# Designing a nanobody against a DUF5626 protein

The target is a DUF5626 domain-containing protein from Lactobacillus crispatus, possibly just one domain of it. The site is a surface of strands and adjoining loops, and the binder is a 119-residue nanobody. Every structure and outcome here is an in silico prediction drawn from a modelled interface, not a measurement.

Target sequence: MKRTLILLTSAIMSVSSITLINEKSYPTEVIATTTWKKGMPKRLIGNWRHRPDTLEIRKNSVYVMPDNGAAVSKTKRIISRRIKRNQYQYKVFWREGGSYTGKITIKHTKKGMYAVFEGTSYKKMRN

Starting nanobody: QVQLQESGGGLVQSGGSLRLSCAASRNISSFWAMGWYRQAPGNQRELVASIFRSGLKLYVDSVKGRFTISRDIAENTVYLQMNSLNPEDTAVYYCKGEIAGRGGLVEYWGKGTQVTVSS

Here is the predicted structure of the unmutated complex.
């Protein structure tokens, strides 16, 4: 398990520009500002509403659905990373092939917590 | 009955452009989502772009910045403007429409239009 994860991350993260998180690479070069993780971040998980759409975020799916609709995700896998204090980047890979890279920004307001997805603000629904 | 008819496919040189049209037999504002899919020989049919009833648009990574999905409600037509085409875009392109029905979304598909990009 750890070896498999290391192989995936090290192959991608050998690029050079910045720096250093891996303690074991002292005195060797250390790289990478952010690390991709499996699945969606816990902070984003839930249902987010902008009528008539619901943005449904789960560990292994991101889905836009109508109010009274249901859908089956064909997601093969998701990876994500935090790129700013309140902003996440994620990549969805589908079983049919292809991928989508998106960004979600969290905003806190007096009316509640919102996720900004593709330029639209979705309000966090009650659990 | 819902019918979707694609047009605008053809042969184009690498770097060229094409505009696909998908005409619907019903008011396209009634669709939850409409989109373009493509299938190259030996591959599964894959998403290219979607436009939702709300106006939200999604593009897969391989076409972002090159393709634009749009719609004209008065013409009952969804478009796919394809720029900077390369041979890997060669496929049959299908229009899909989704309507909310009992028990979920009902899918409708066009017959497809061939796009061939030569180098």
């Amino acid at each position: 398990m750890k070896r498999t994860l290391i192989l995936l991350t090290s192959a991608i993260m050998s690029v050079s520009s910045i720096t250093l998180i891996n303690e074991k690479s002292y005195p060797t070069e250390v790289i990478a500002t952010t690390t991709w993780k499996k699945g969606m971040p816990k902070r984003l998980i839930g249902n987010w509403r902008h009528r008539p759409d619901t943005l449904e975020i789960r560990k292994n799916s991101v889905y836009v659905m109508p109010d009274n609709g249901a859908a089956v995700s064909k997601t093969k896998r998701i990876i994500s990373r935090r790129i700013k204090r309140n902003q996440y980047q994620y990549k969805v890979f589908w079983r049919e092939g292809g991928s989508y890279t998106g960004k979600i920004t969290i905003k806190h307001t007096k009316k509640g917590m919102y996720a900004v997805f593709e330029g639209t603000s979705y309000k966090k629904m009650r659990n | 009955q819902v019918q979707l008819q694609e047009s605008g496919g053809g042969l184009v040189q690498s770097g060229g452009s094409l505009r696909l049209s998908c005409a619907a037999s019903r008011n396209i504002s009634s669709f939850w989502a409409m989109g373009w899919y493509r299938q190259a020989p030996g591959n599964q049919r894959e998403l290219v772009a979607s436009i939702f009833r709300s106006g939200l648009k999604l593009y897969v990574d391989s076409v972002k910045g090159r393709f634009t999905i749009s719609r004209d409600i008065a013409e009952n037509t969804v478009y796919l403007q394809m720029n900077s085409l390369n041979p890997e875009d060669t496929a049959v392109y299908y229009c899909k429409g989704e309507i909310a029905g009992r028990g979920g979304l009902v899918e409708y598909w066009g017959k497809g239009t061939q796009v061939t990009v030569s180098s």

Numbering runs sequentially along each chain, not by an antibody scheme. All substitutions are in the binder.

At the outset, the binder's CDR1 and CDR2 cover a patch around target D53, V64 and F117. Its framework also takes part: L47 and V60 rest on target W94, Q44 meets target E96, and D61 and K64 hydrogen-bond to the target's S99–T101 strand. This is our first working design.

## 1. F52L/S54T

What happens if CDR2 exchanges a ring for leucine and a serine for threonine?

Result: The mutant is predicted to weaken binding sharply. Binder F52 lies against target V64 and S54 hydrogen-bonds to target D53, but after the change the model cannot place the binder reliably. Even conservative substitutions may disturb a close fit, though we cannot say which matters here.

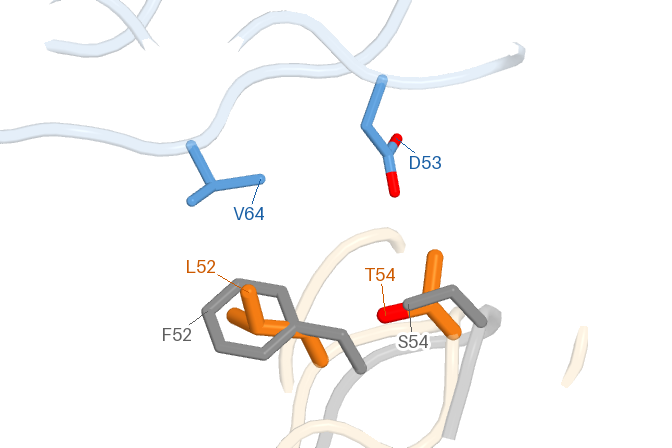
F52L/S54T beside target D53 and V64, with old side chains gray, new ones orange and target residues blue. The close-ups each come from a single predicted structure, whose polar contacts are dashed; the discussion ignores those that don't recur across predictions.

## 2. F52D/K57Y

How does CDR2 fare with an aspartate and a tyrosine?

Result: The modelled interface deteriorates greatly, leaving no trustworthy pose. Binder K57 only grazes target E118, whereas F52D replaces the ring on target V64 with a negative charge near target D53. That mismatch is plausible, but untested alone.

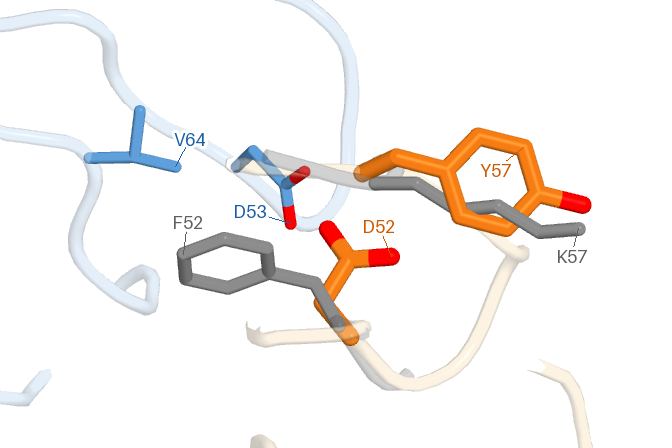
F52D/K57Y, laid onto the earlier pose, with target D53 and V64.

## 3. W32Q/L58Y

What about glutamine in CDR1 together with tyrosine in CDR2?

Result: Predicted binding is far weaker, and the placement becomes uncertain. Binder W32 spreads across target P52, D53 and V64–P66, while L58 sits against target Y100, F117 and E118. Glutamine lacks tryptophan's broad face and tyrosine needs more room than leucine, so either could be responsible.

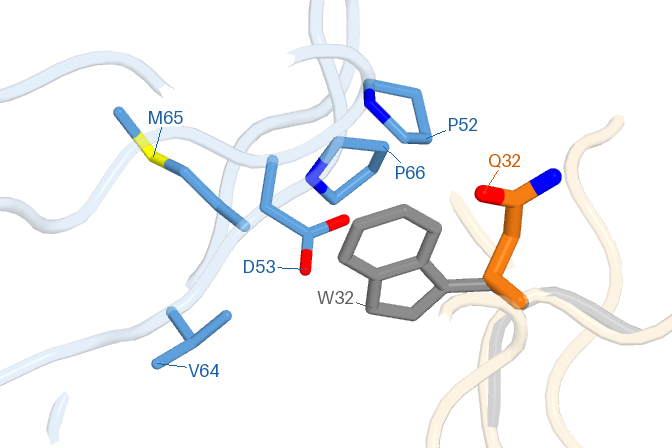
W32Q, laid onto the earlier pose, with target P52, D53, V64, M65 and P66.

## 4. S54G

What does removing this small CDR2 side chain do?

Result: S54G is predicted to weaken binding. The hydrogen bond to target D53 disappears and the pose shifts, separating binder W32 from target D53 and binder L58 from target E118. Binder R53 forms a salt bridge with target D53, apparently without making up the loss. The serine hydroxyl probably helps position the loop.

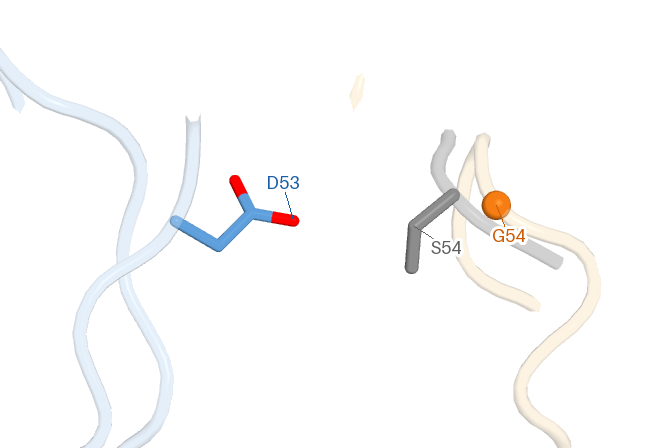
S54G beside target D53.

## 5. F52T/S54D

How do threonine and aspartate behave at these CDR2 positions?

Result: The modelled interface deteriorates severely, with no dependable pose. Threonine offers target V64 much less surface than phenylalanine, and the new aspartate may repel target D53. Their effects cannot be separated.

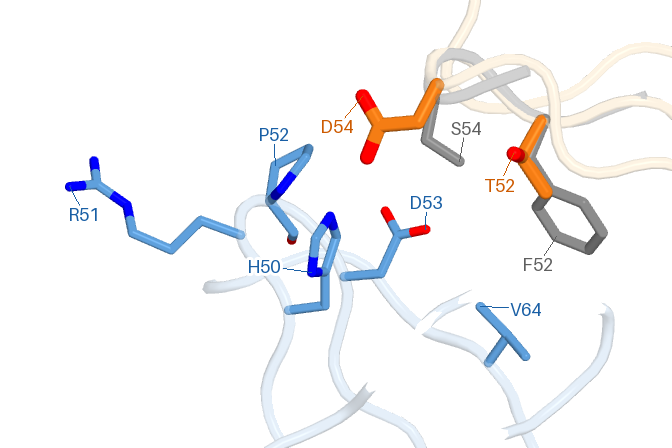
F52T/S54D, laid onto the earlier pose, with target H50–D53 and V64.

## 6. V106E

What follows from making a CDR3 valine acidic?

Result: The modelled interface improves. Neither side chain touches the target consistently, and although the pose shifts, the contacts do not explain the gain. V106E enters the working design.

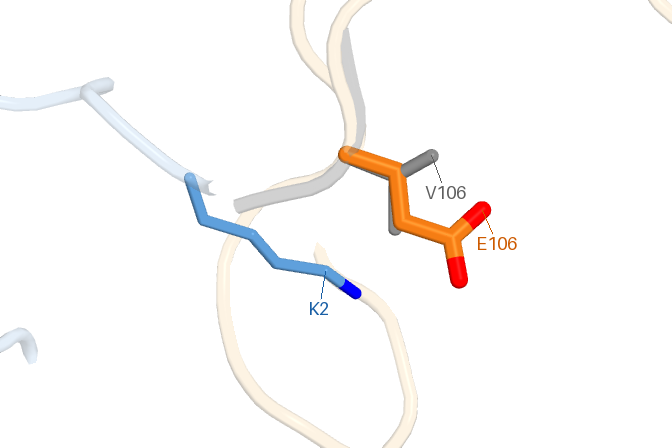
V106E near target K2, with the old binder laid onto the new pose.

## 7. L58I

Does it matter where this CDR2 side chain branches?

Result: Predicted binding is essentially unchanged. In the current working design, binder L58 contacts target A11, I12 and E118. Isoleucine, in a shifted pose, meets target Y100, F117 and E118. One nonpolar contact seems to substitute for another, and leucine stays.

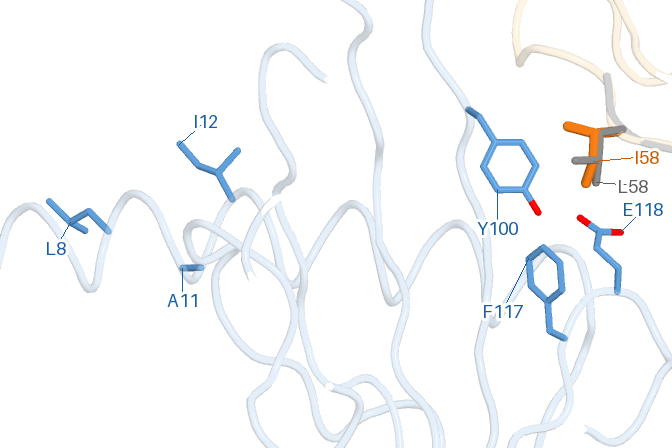
L58I among target L8, A11, I12, Y100, F117 and E118.

## 8. Y59E/E98R

What if CDR2 gains an acid while CDR3 reverses a charge?

Result: The modelled interface holds about level. Binder position 59 brushes target Y100 either way, while position 98 moves from skimming target L7 to skimming A70 and A71. The shifted pose gains a contact with target Y100 but loses those with M65, E96 and, through binder L58, E118. Neither substitution is kept.

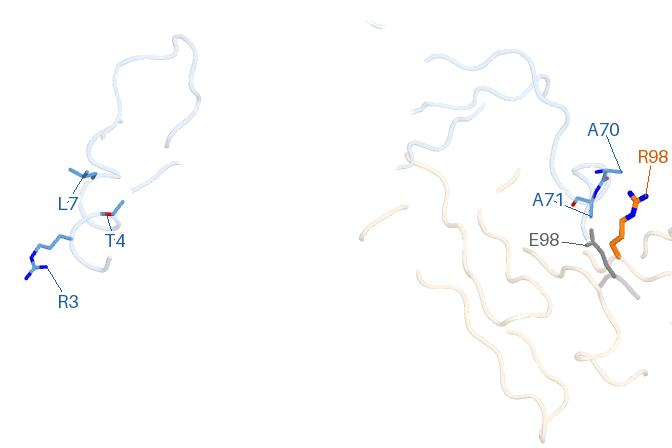
E98R with target R3, T4, L7, A70 and A71.

## 9. A33M/L58I

How does the CDR2 isoleucine fare alongside a CDR1 methionine?

Result: This mutant is predicted to strengthen binding. Binder I58 again trades target A11 and I12 for Y100 and F117, and binder L56 gains contact with target F117 as the pose shifts. Position 33 has no lasting target contact before or after. Since L58I alone is neutral, methionine probably helps indirectly, perhaps only in this pairing. Both join the working design.

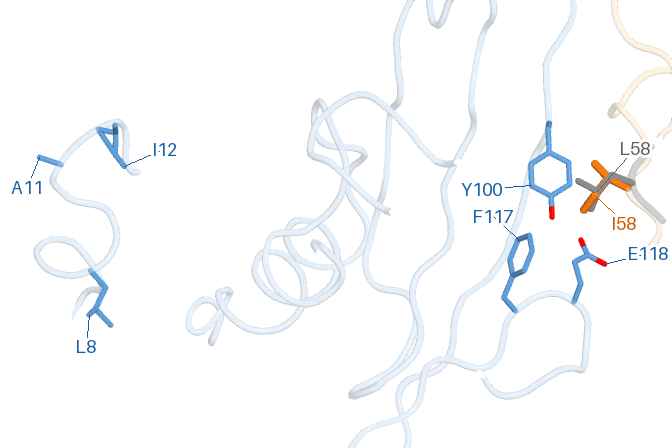
L58I with target L8, A11, I12, Y100, F117 and E118.

## 10. F52M

What does a flexible, nonpolar chain do in place of the CDR2 ring?

Result: Predicted binding weakens. Methionine still reaches target V64, so the contacts alone give no explanation. A rigid, flat ring may simply fill this space better.

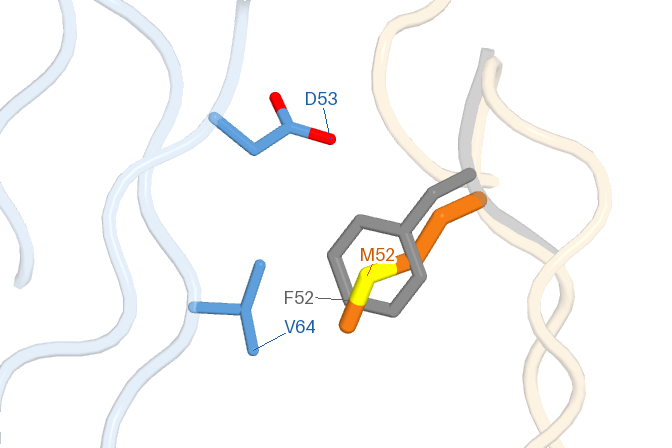
F52M beside target D53 and V64.

## 11. A100D/G101R

What comes of placing opposite charges side by side in CDR3?

Result: The modelled interface improves. Binder A100 touches only target P66; aspartate keeps that contact and adds hydrogen bonds to the side chain and backbone of target N68, natural donors for a carboxylate. Binder R101 just brushes target N68, where glycine made no stable contact. The new bonds are a likely reason, but neither substitution is tested alone. Both are carried forward.

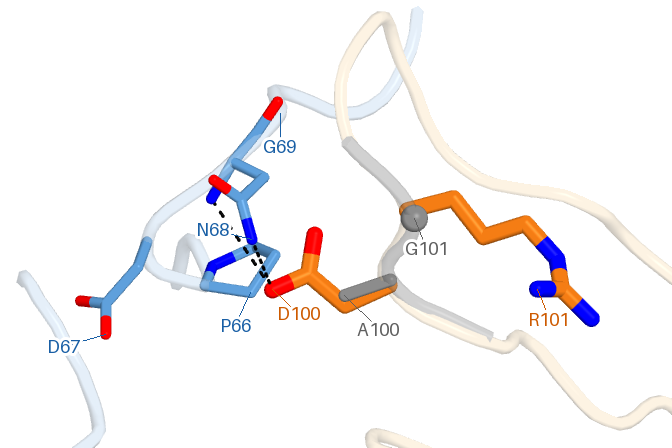
A100D/G101R beside target P66, D67, N68 and G69.

## 12. S54R/D100E

What do longer side chains do at these CDR2 and CDR3 positions?

Result: The mutant is predicted to weaken binding. Binder E100 preserves the bonds to target N68, but R54 rests on target P52 instead of bonding to D53. The pose shifts: binder R53 pairs with target D53, while F52 and L56 leave target V64 and I58 leaves target F117. This suggests trouble at position 54, without clearing glutamate.

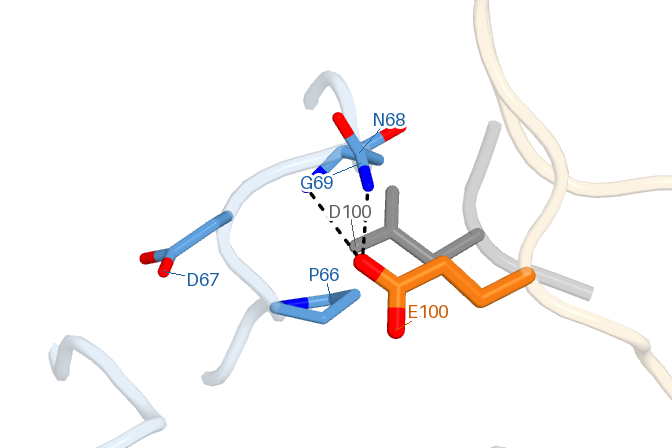
D100E beside target P66, D67, N68 and G69.

## 13. L56F

What happens when this CDR2 leucine becomes aromatic?

Result: The modelled interface deteriorates. Phenylalanine keeps leucine's partners, target V64, F117 and E118, but its neighbours lose theirs: binder F52 parts from target V64, S54 from D53, and I58 from F117. The ring probably crowds the patch, and the salt bridge from binder R53 to target D53 again appears without rescuing it.

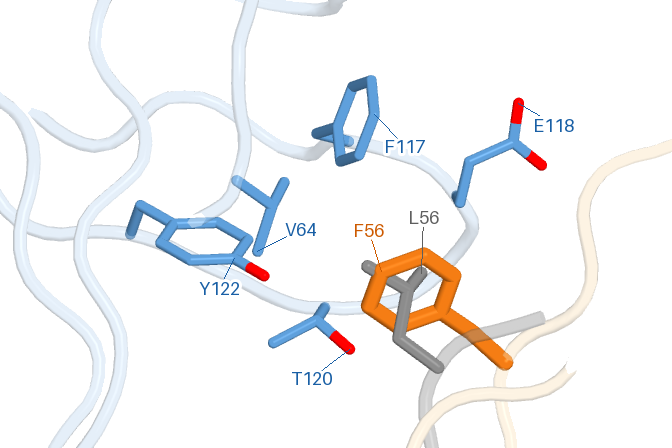
L56F among target V64, F117, E118, T120 and Y122.

## 14. S54T/D100A

How about threonine in CDR2 with alanine restored in CDR3?

Result: A large drop in binding is predicted. Binder T54 only grazes target P52 and D53, losing serine's hydrogen bond, while A100 keeps target P66 but forfeits N68. In the shifted pose, binder L56 leaves target V64 and R53 again pairs with target D53. Both polar anchors go together, so the cost cannot be divided.

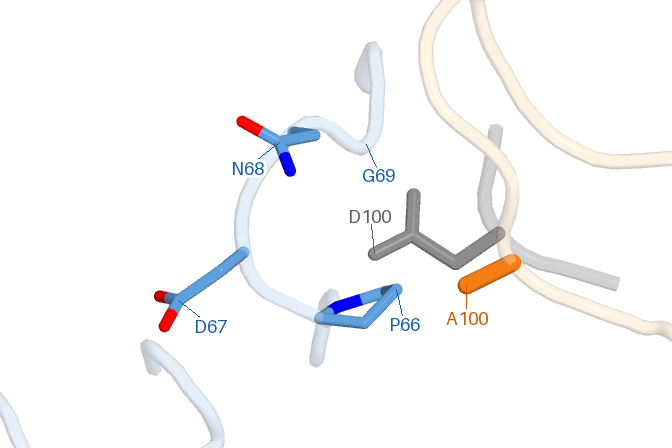
D100A beside target P66, D67, N68 and G69.

## 15. L56W

What does tryptophan do at this CDR2 position?

Result: Predicted binding weakens drastically, and no reliable pose emerges. Leucine fits against target V64, F117 and E118, phenylalanine does worse, and tryptophan worse still. The trend suggests limited room.

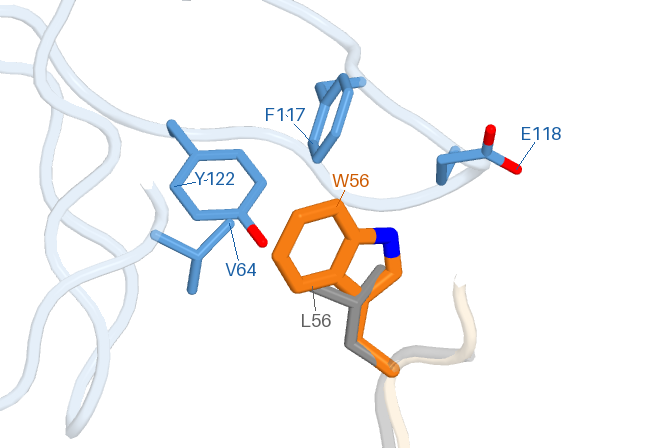
L56W, laid onto the earlier pose, with target V64, F117, E118 and Y122.

## 16. D100M/G103F

What if CDR3 becomes more hydrophobic?

Result: The modelled interface deteriorates greatly. Binder M100 touches target P66 and G69 but loses the hydrogen bonds to N68. Position 103 stays without a consistent target contact, though replacing glycine could restrict the loop. Either may contribute.

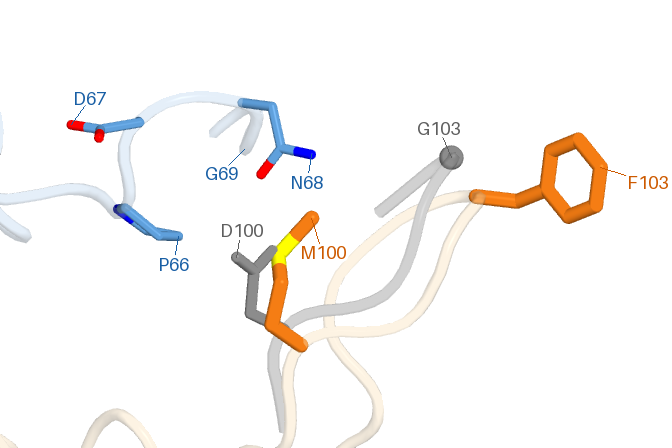
D100M/G103F beside target P66, D67, N68 and G69.

## What this target wants from a binder

The best design is mutant 11, which carries A33M/L58I/A100D/G101R/V106E relative to the start. It is predicted to bind far more strongly, with a confidently modelled interface.

Final nanobody: QVQLQESGGGLVQSGGSLRLSCAASRNISSFWMMGWYRQAPGNQRELVASIFRSGLKIYVDSVKGRFTISRDIAENTVYLQMNSLNPEDTAVYYCKGEIDRRGGLEEYWGKGTQVTVSS

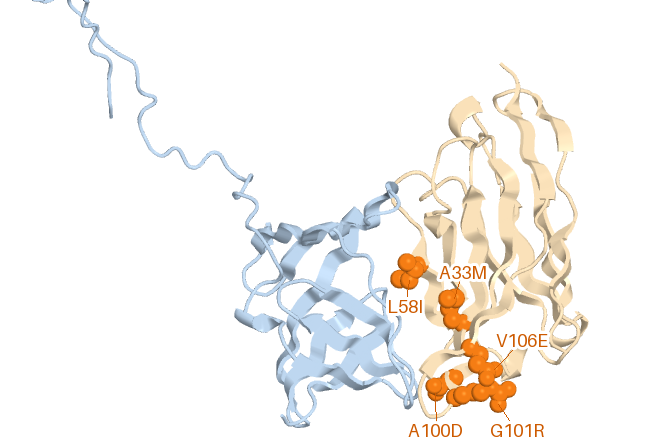
The final complex, with the target pale blue, the binder pale orange and side chains that differ from the start as orange spheres.

The predictions favor a close-fitting nonpolar core: binder F52 as an aromatic ring on target V64, L56 as a modest aliphatic chain against target V64 and F117, and isoleucine or leucine at 58, with I58 reaching target Y100 and F117. Binder W32 covers target V64–P66, though it is never changed alone.

Around that core, they favor a small hydroxyl at binder 54 for target D53 and a carboxylate at binder 100 for target N68, the latter supported only by paired substitutions. Binder M33, R101 and E106 accompany the gains with little or no direct contact. The framework contacts, L47 and V60 on target W94 and D61 and K64 along the target's S99–T101 strand, persist in the final design, but those positions are untested.

The predictions argue against larger rings at binder 56, replacing F52, and giving up the hydrogen bonds from S54 or D100. A new salt bridge is no guarantee either: the one from binder R53 to target D53 appears only in mutants predicted to bind more weakly.